# Fitting a minibinder to a Bacillaceae DUF1659 protein

A phenylalanine juts from a strand of the target, a DUF1659 domain-containing protein from Bacillaceae, between a lysine and an arginine on that strand and a largely nonpolar helix face alongside. An 80-residue helical minibinder lies across this site. All structures and outcomes here come from computation, and none reflects a measured affinity.

Target sequence: MAQALWNEASLKLAFLNGMKENGDPNLVIKTFRNLNETATPEQIYAAAQGLASLVTYSLYSVERNDISEIVEVEA

Starting binder: SKRRIIELFVELELLIAGGRGPSAEFNRKSMAPIVNIFPPGDLLDDLIELGRDSVGVEESPEVRDLVRRVREAIDEVENQ

Modelled complex:
């Protein structure tokens, strides 16, 4: 059988820094490393709001990136 | 202690924000979740980068001293 073994996560915050001429948002990306595996969406959102309060840009999006190893379990 | 690390991060947050954010009470509430979901050493480095890149916080002696104090507090907890 195959299983996913969680390895690490990071939190990617996108801040809005105006709009491009074509209407797409101009984003500033800040990544926070080594997010705790047990972090909940509620904790993540609260943390992102706190971090966003430090900058002049508006918070555009919050993404959690996880990396998992796909392994085969014998039996 | 973990409380001292959180208090020092709140001081760093206030320096970065330059008094722009919500009340100090809100800043204390927001920092606890952040410290609880990231390793303190990585968090410190990422916050310094945020302050320099997004806010333009200058490398004053005050900022350098606070960063040093935060790192010392982290080392104390990790080394017991």
């Amino acid at each position: 059988m195959a299983q996913a073994l969680w390895n690490e996560a990071s939190l990617k915050l996108a801040f809005l820094n105006g709009m491009k001429e074509n209407g797409d948002p101009n984003l500033v990306i800040k990544t926070f490393r080594n997010l705790n595996e047990t972090a909940t969406p509620e904790q993540i959102y609260a943390a992102a709001q706190g971090l966003a309060s430090l900058v002049t840009y508006s918070l555009y999006s919050v993404e959690r990136n996880d990396i998992s190893e796909i392994v085969e379990v014998e039996a | 202690s973990k409380r001292r690390i959180i208090e020092l991060f709140v001081e760093l947050e206030l320096l970065i924000a330059g008094g722009r954010g919500p009340s100090a009470e809100f800043n204390r509430k927001s920092m606890a979740p952040i410290v609880n979901i990231f390793p303190p050493g990585d968090l410190l480095d990422d916050l310094i980068e945020l302050g320099r890149d997004s806010v333009g916080v200058e490398e004053s002696p005050e900022v350098r001293d606070l960063v040093r104090r935060v790192r010392e507090a982290i080392d104390e907890v990790e080394n017991q």

That phenylalanine is target Phe32, and the binder surrounds it with Phe38, Leu43 and Asp46. Binder helix 2 rests Ile34 and Ile37 against the target helix, while helix 3 pairs Asp42, Asp45 and Asp46 with target Arg33, and Asp53 with target Lys30. Each variant is made from, and compared with, the template, meaning the best design so far.

## 1. Glu13 to Asn, Phe38 to Met

Changing binder Glu13 to Asn and Phe38 to Met leaves predicted affinity about level, so the starting design remains the template. Asn13 meets target Leu54 just as the glutamate does. In the loop after helix 2, Met38 keeps target Phe32 and Leu35 but gives up Leu11 and Arg33. A flexible hydrophobic side chain seems an adequate substitute for the ring.

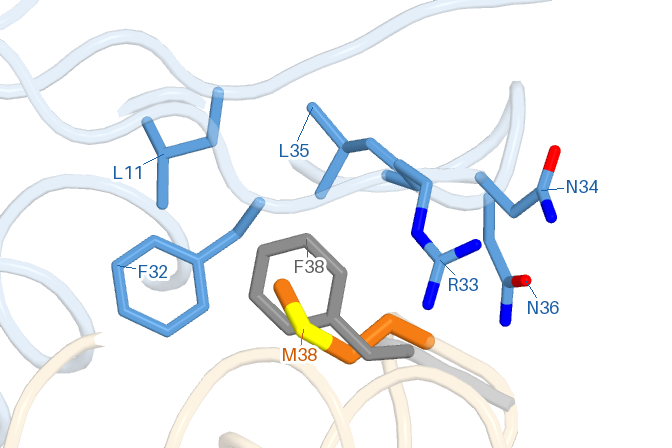
Binder Phe38 (gray) to Met (orange), with target residues including Leu11, Phe32 and Leu35 in blue. These views use one predicted model apiece and draw its polar contacts as dashes; the description keeps to bonds found in a majority of the models.

## 2. Phe38 to Asn, Asp45 to Asn

With Phe38 to Asn and Asp45 to Asn, predicted affinity falls sharply. The variant cannot be placed reliably on the target, so any explanation rests on the old contacts. A small amide probably suits the nonpolar patch of target Leu11, Phe32 and Leu35 poorly, and Asn45 cannot form a salt bridge with target Arg33. Either change could contribute.

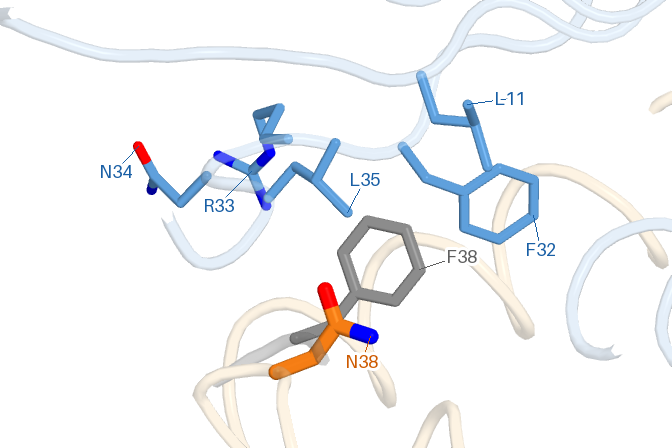
Binder Phe38 to Asn, superimposed on the template's pose beside target Leu11, Phe32 and Leu35.

## 3. Asp42 to Asn, Asp46 to Trp

Asp42 to Asn together with Asp46 to Trp is predicted to diminish binding greatly. Again, no dependable bound arrangement emerges. In the template, both aspartates form salt bridges with target Arg33, and they hydrogen-bond to target Asn34 and the Arg33 backbone, respectively. Removing both charges while adding a bulky indole plausibly disrupts this polar network.

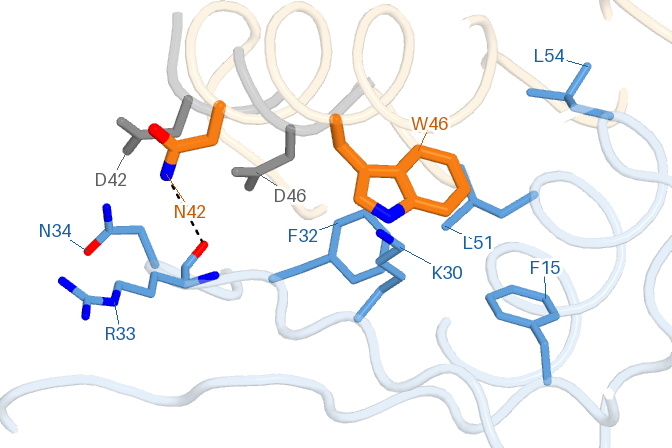
Binder Asp42 to Asn and Asp46 to Trp, near target Phe32, Arg33 and Asn34.

## 4. Asp45 to Tyr, Asp46 to Thr

The variant carrying Asp45 to Tyr and Asp46 to Thr underperforms in silico. Tyr45 finds no lasting partner, and Thr46 still touches target Phe32 but loses the hydrogen bond to the target backbone at Arg33. Both positions also give up their salt bridges with that arginine, which likely accounts for the decline.

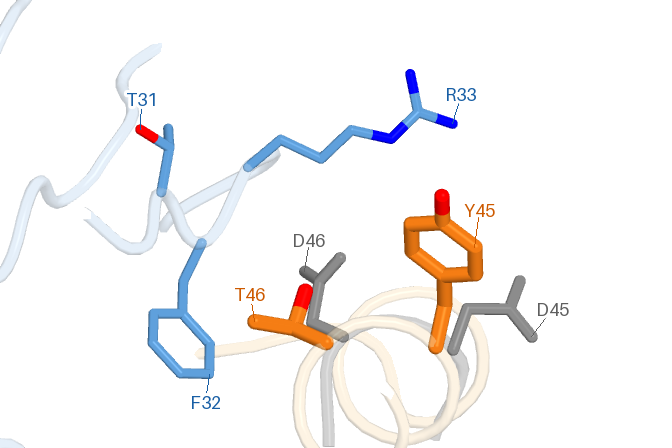
Binder Asp45 to Tyr and Asp46 to Thr, with target Thr31, Phe32 and Arg33.

## 5. Pro22 to Gln, Ser30 to His

Pro22 to Gln and Ser30 to His make little difference to the modelled interaction, and neither is kept. Binder loop position 22 only grazes target Ser53 with either side chain. On helix 2, His30 settles against target Gly50 more fully than the serine does, without evident benefit.

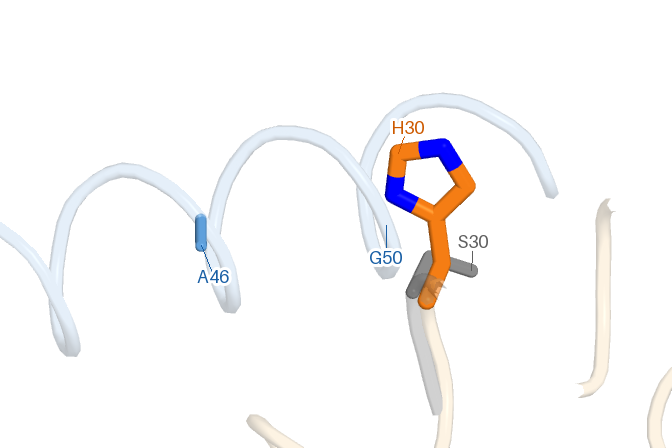
Binder Ser30 to His, opposite target Ala46 and Gly50.

## 6. Ser30 to Ala, Asp53 to Glu

Predicted affinity holds steady with Ser30 to Ala and Asp53 to Glu, and the template stands. Ala30, like serine, just skims target Gly50. Glu53 retains the negative charge but loses the salt bridge to target Lys30, suggesting that this pairing near the end of helix 3 is dispensable.

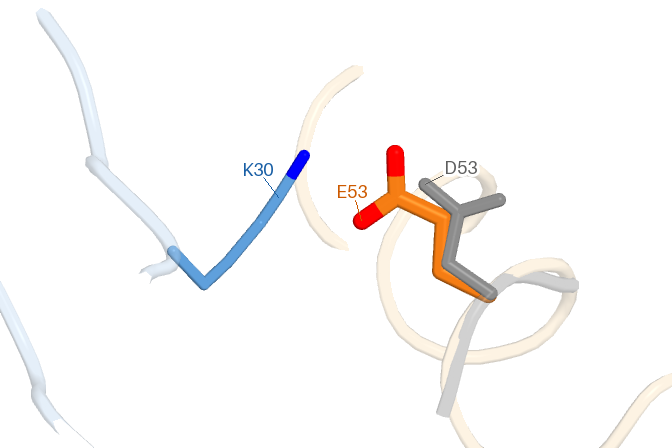
Binder Asp53 to Glu, beside target Lys30.

## 7. Pro33 to Ile, Ile37 to Leu

Changing Pro33 to Ile and Ile37 to Leu is predicted to boost binding, and this variant becomes the template. Binder position 33 trades target Ala46 for Gln43. Leu37 keeps target Leu35, Ala39, Gln43 and the main-chain hydrogen bond to Asn36, but loses Ile44 and Ala47.

Elsewhere, binder Phe26 replaces Ile34 against target Gly50, binder Leu47 reaches target Phe32, and the binder's own Asn36 gains a backbone hydrogen bond with target Asn36. Proline lacks an amide hydrogen and constrains the chain, so replacing it may let helix 2 sit more comfortably, although the two changes cannot be separated.

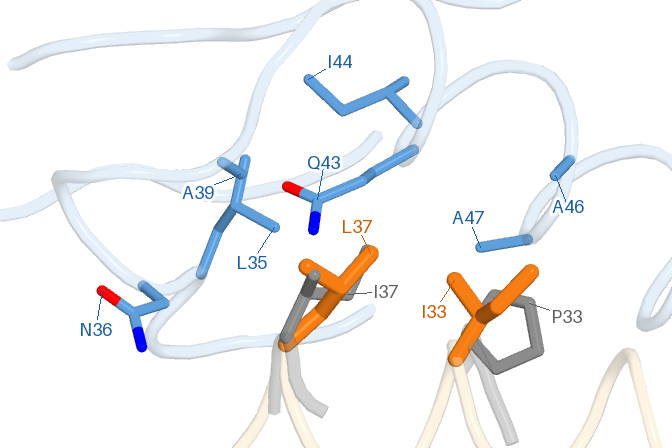
Binder Pro33 to Ile and Ile37 to Leu, with target Leu35, Asn36, Gln43 and Ala46.

## 8. Ile34 to Met, Asp46 to Leu

The modelled interaction gets weaker with Ile34 to Met and Asp46 to Leu. Met34 preserves the contacts with target Ala47 and Leu51. Leu46 touches target Phe32 and Leu51, but cannot supply the salt bridge or backbone hydrogen bond to Arg33, and binder Leu43 and Leu47 come away from target Phe32. Nonpolar contact seems a poor exchange for the aspartate's polar bonds.

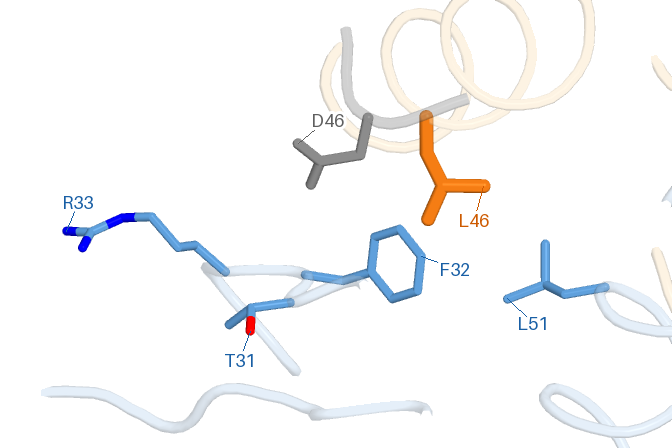
Binder Asp46 to Leu, among target Phe32, Arg33 and Leu51.

## 9. Phe26 to Ser, Leu50 to Phe

Phe26 to Ser with Leu50 to Phe performs about like the template in silico and is not carried forward. On helix 3, Phe50 retains target Lys30, Leu54 and Val55 and adds Phe15, Phe32 and Leu51. Meanwhile, Ser26 loses target Gly50, and binder Val55 parts from target Val55. Gains and losses may cancel, or both changes may simply matter little.

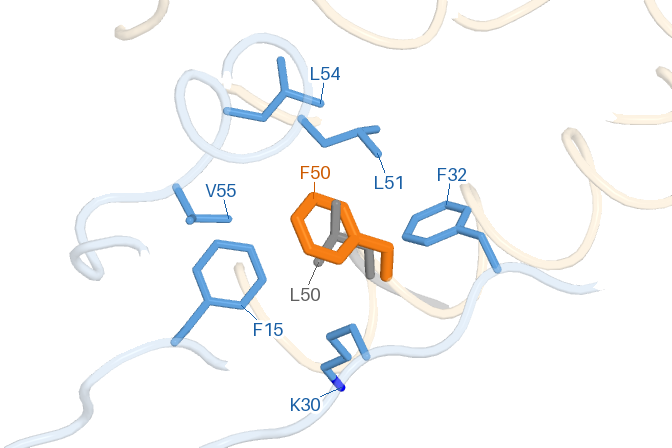
Binder Leu50 to Phe, with target Phe15, Phe32, Leu51 and Leu54.

## 10. Ile33 to Tyr, Ile34 to Phe

Ile33 to Tyr and Ile34 to Phe are expected to reduce affinity substantially. Tyr33 shifts from target Gln43 to Ala47, and Phe34 adds target Phe32 to Ala47 and Leu51. Along helix 3, binder Leu50 loses target Leu54, and target Lys30 switches from binder Asp53 to Asp46 and Glu49. These distant shifts suggest that the adjacent rings are too bulky to fit without displacing the binder.

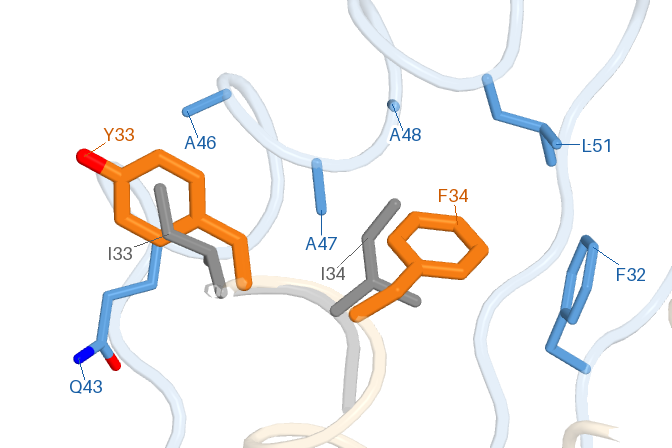
Binder Ile33 to Tyr and Ile34 to Phe, facing target Phe32, Gln43, Ala47 and Leu51.

## 11. Phe38 to Lys, Asp53 to Tyr

Predicted affinity falls steeply on changing Phe38 to Lys and Asp53 to Tyr. The complex is too uncertain for its contacts to be read. Lysine would bring a charge into the nonpolar patch around target Leu11 and Leu35, and tyrosine cannot form the salt bridge to target Lys30. Since variant 6 tolerates losing that bridge, the lysine is the likelier cause.

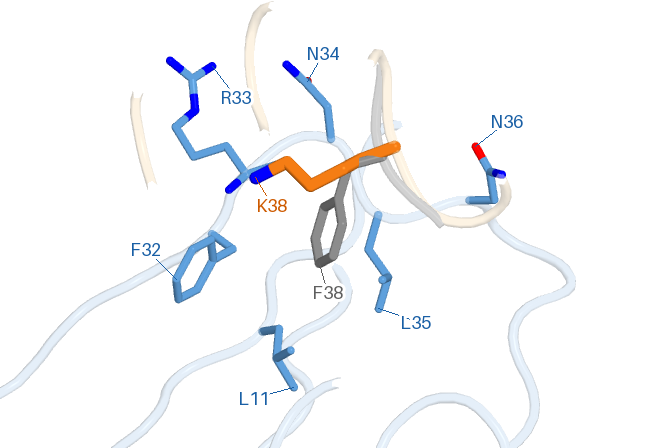
Binder Phe38 to Lys, near target Leu11, Phe32 and Leu35.

## 12. Leu37 to Ile, Ser54 to Met

With Leu37 to Ile and Ser54 to Met, the modelled interaction gets stronger, and both changes enter the template. Ile37, the starting residue, has the same partners as the leucine. At the end of helix 3, Ser54 touches only target Val55, whereas Met54 also reaches target Phe15, Val28 and Tyr57. Binder Asn36 loses its hydrogen bond and binder Val55 its contact. The methionine's wider nonpolar coverage is the more plausible source of the gain, though it is not tested alone.

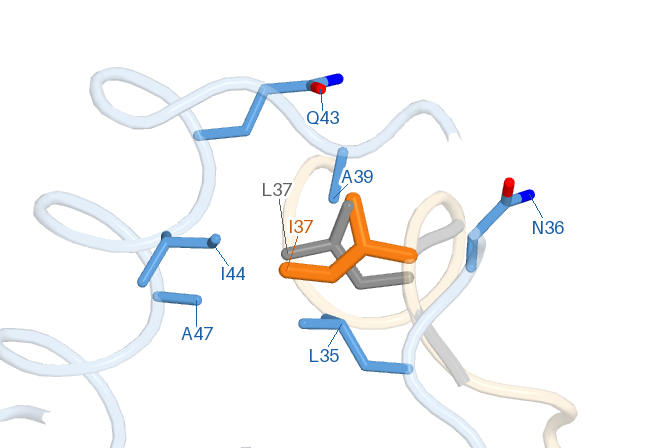
Binder Leu37 to Ile, beside target Leu35, Asn36, Ala39 and Gln43.

## 13. Leu66 to Met, Glu78 to Asp

Leu66 to Met and Glu78 to Asp leave predicted binding essentially unchanged, so neither is adopted. Both are conservative changes on helix 4, with no persistent target contact before or after. Binder Met54 slips off target Val55 at no apparent cost.

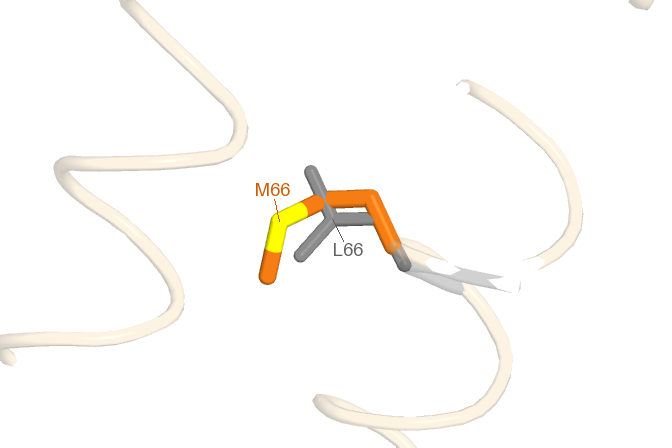
Binder Leu66 to Met, with no target residue near enough to show.

## 14. Ile34 to Thr, Leu50 to Asp

Changing Ile34 to Thr and Leu50 to Asp is predicted to diminish binding. Thr34 keeps target Ala47 but loses Leu51. Asp50 retains only target Lys30, letting go of Phe32, Leu54 and Val55, and nearby binder Leu47 and Met54 lose contacts too. Smaller, polar side chains probably cover this hydrophobic surface poorly, even with a lysine close to the new carboxylate.

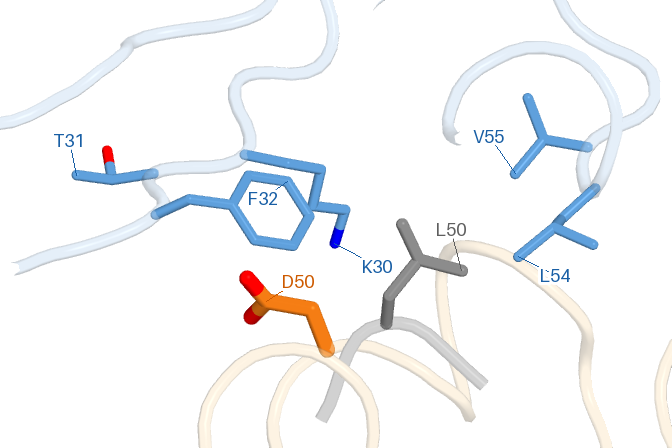
Binder Leu50 to Asp, with target Lys30, Phe32, Leu54 and Val55.

## 15. Ile33 to Lys, Phe38 to Tyr

The combination of Ile33 to Lys and Phe38 to Tyr underperforms by a wide margin in silico. Lys33 leaves target Gln43 and merely brushes Ala46. Tyr38 keeps target Leu11, Phe32 and Leu35 but loses Arg33, whose salt bridges with binder Asp42 and Asp45 also disappear. The added hydroxyl may disturb this corner, though the lysine's positive charge could be responsible as well.

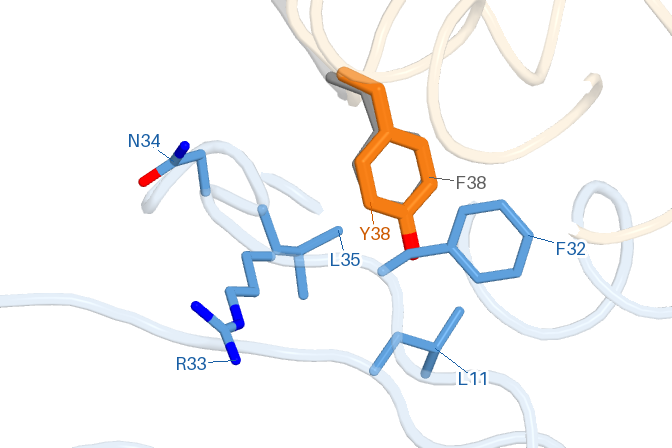
Binder Phe38 to Tyr, among target Leu11, Phe32, Arg33 and Leu35.

## 16. Glu13 to Pro, Phe38 to Val

The modelled interaction gets much weaker with Glu13 to Pro and Phe38 to Val. Pro13 still meets target Leu54, although proline may strain helix 1. Val38 falls short of target Leu11 and Phe32 and only skirts Arg33, Asn34 and Leu35. Binder Leu47 and Leu50 also lose target Phe32. Set beside the tolerated methionine, this suggests that position 38 needs reach as well as hydrophobicity.

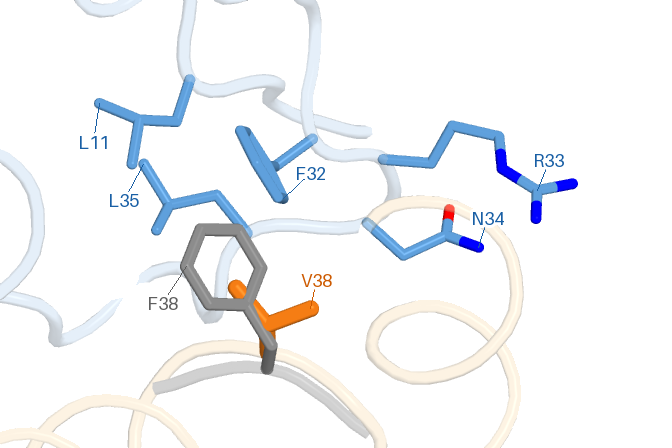
Binder Phe38 to Val, with target Leu11, Phe32, Arg33, Asn34 and Leu35.

## 17. Ile37 to Val, Leu50 to Tyr

Ile37 to Val and Leu50 to Tyr are expected to leave affinity much as it is, and the template stays. Val37 keeps the isoleucine's partners. Tyr50 adds target Phe15 and Leu51 and hydrogen-bonds to the Leu51 backbone, while binder Asp45 loses its salt bridge and binder Leu47 leaves target Phe32. The contacts do not clearly explain why the broader coverage brings no gain.

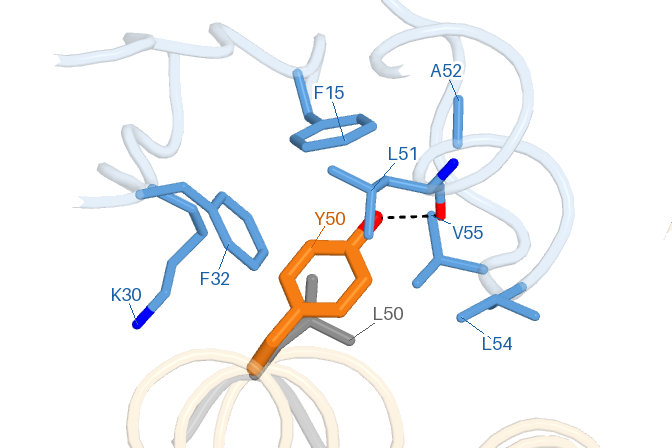
Binder Leu50 to Tyr, near target Phe15, Phe32, Leu51 and Val55.

## 18. Asn27 to Leu, Leu50 to Phe

The variant with Asn27 to Leu and Leu50 to Phe outperforms the template in silico and replaces it. Phe50 adds target Phe15 and Leu51 to the leucine's partners. On helix 2, Asn27 only grazes target Ser53, while Leu27 lightly touches Gly50 and Leu54 too. Binder Ile16 now reaches target Leu54, although binder Asp45 and Leu47 lose their contacts.

The ring seems well matched to this nonpolar surface, but it gives no net gain in variant 9, with a different template and with Phe26 removed. The improvement therefore belongs to the pair of changes.

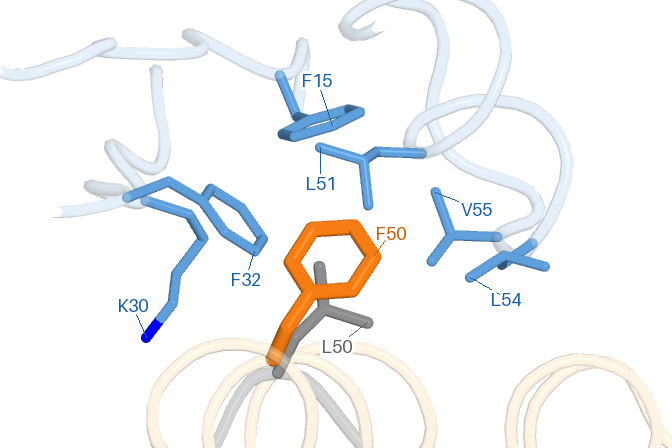
Binder Leu50 to Phe, with target Phe15, Lys30, Phe32, Leu51, Leu54 and Val55.

## What this target wants from a binder

The best design overall is variant 18: SKRRIIELFVELELLIAGGRGPSAEFLRKSMAIIVNIFPPGDLLDDLIEFGRDMVGVEESPEVRDLVRRVREAIDEVENQ

It differs from the start by Asn27 to Leu, Pro33 to Ile, Leu50 to Phe and Ser54 to Met. Its predicted binding is far stronger, and its interface is modelled with confidence.

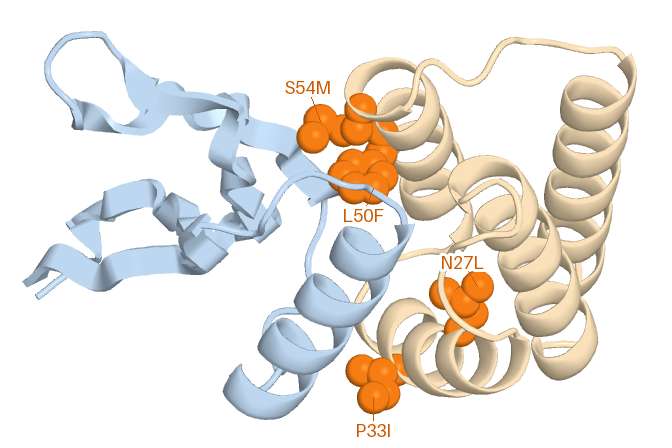
The final complex, with the target pale blue, the binder pale orange and side chains that differ from the start as orange spheres.

The predictions favor a continuous hydrophobic face edged by acidic residues, although the paired changes make each position's role an inference. At binder position 38, they prefer a long or aromatic nonpolar side chain, Phe or Met, against target Phe32 and Leu35. Beside it, they favor Asp42 and Asp46 facing target Arg33, with Asp46 also bonding to the strand's backbone. The salt bridges from binder Asp45 and Asp53 appear more expendable.

Against the target helix, medium aliphatic side chains fare best: Ile at binder positions 33 and 34, and Ile, Leu or Val at 37, where the main chain bonds to target Asn36. Larger nonpolar residues fit along helix 3, with Phe50 and Met54 extending the interface toward target Phe15, Val28 and Tyr57. Binder Phe26 and Leu27 line the rim.

The predictions argue against short, polar or charged residues at binder position 38, including tyrosine, and against replacing Asp46. They also disfavor adjacent aromatic rings at 33 and 34, and small polar residues together at 34 and 50, where the target offers a mostly nonpolar surface.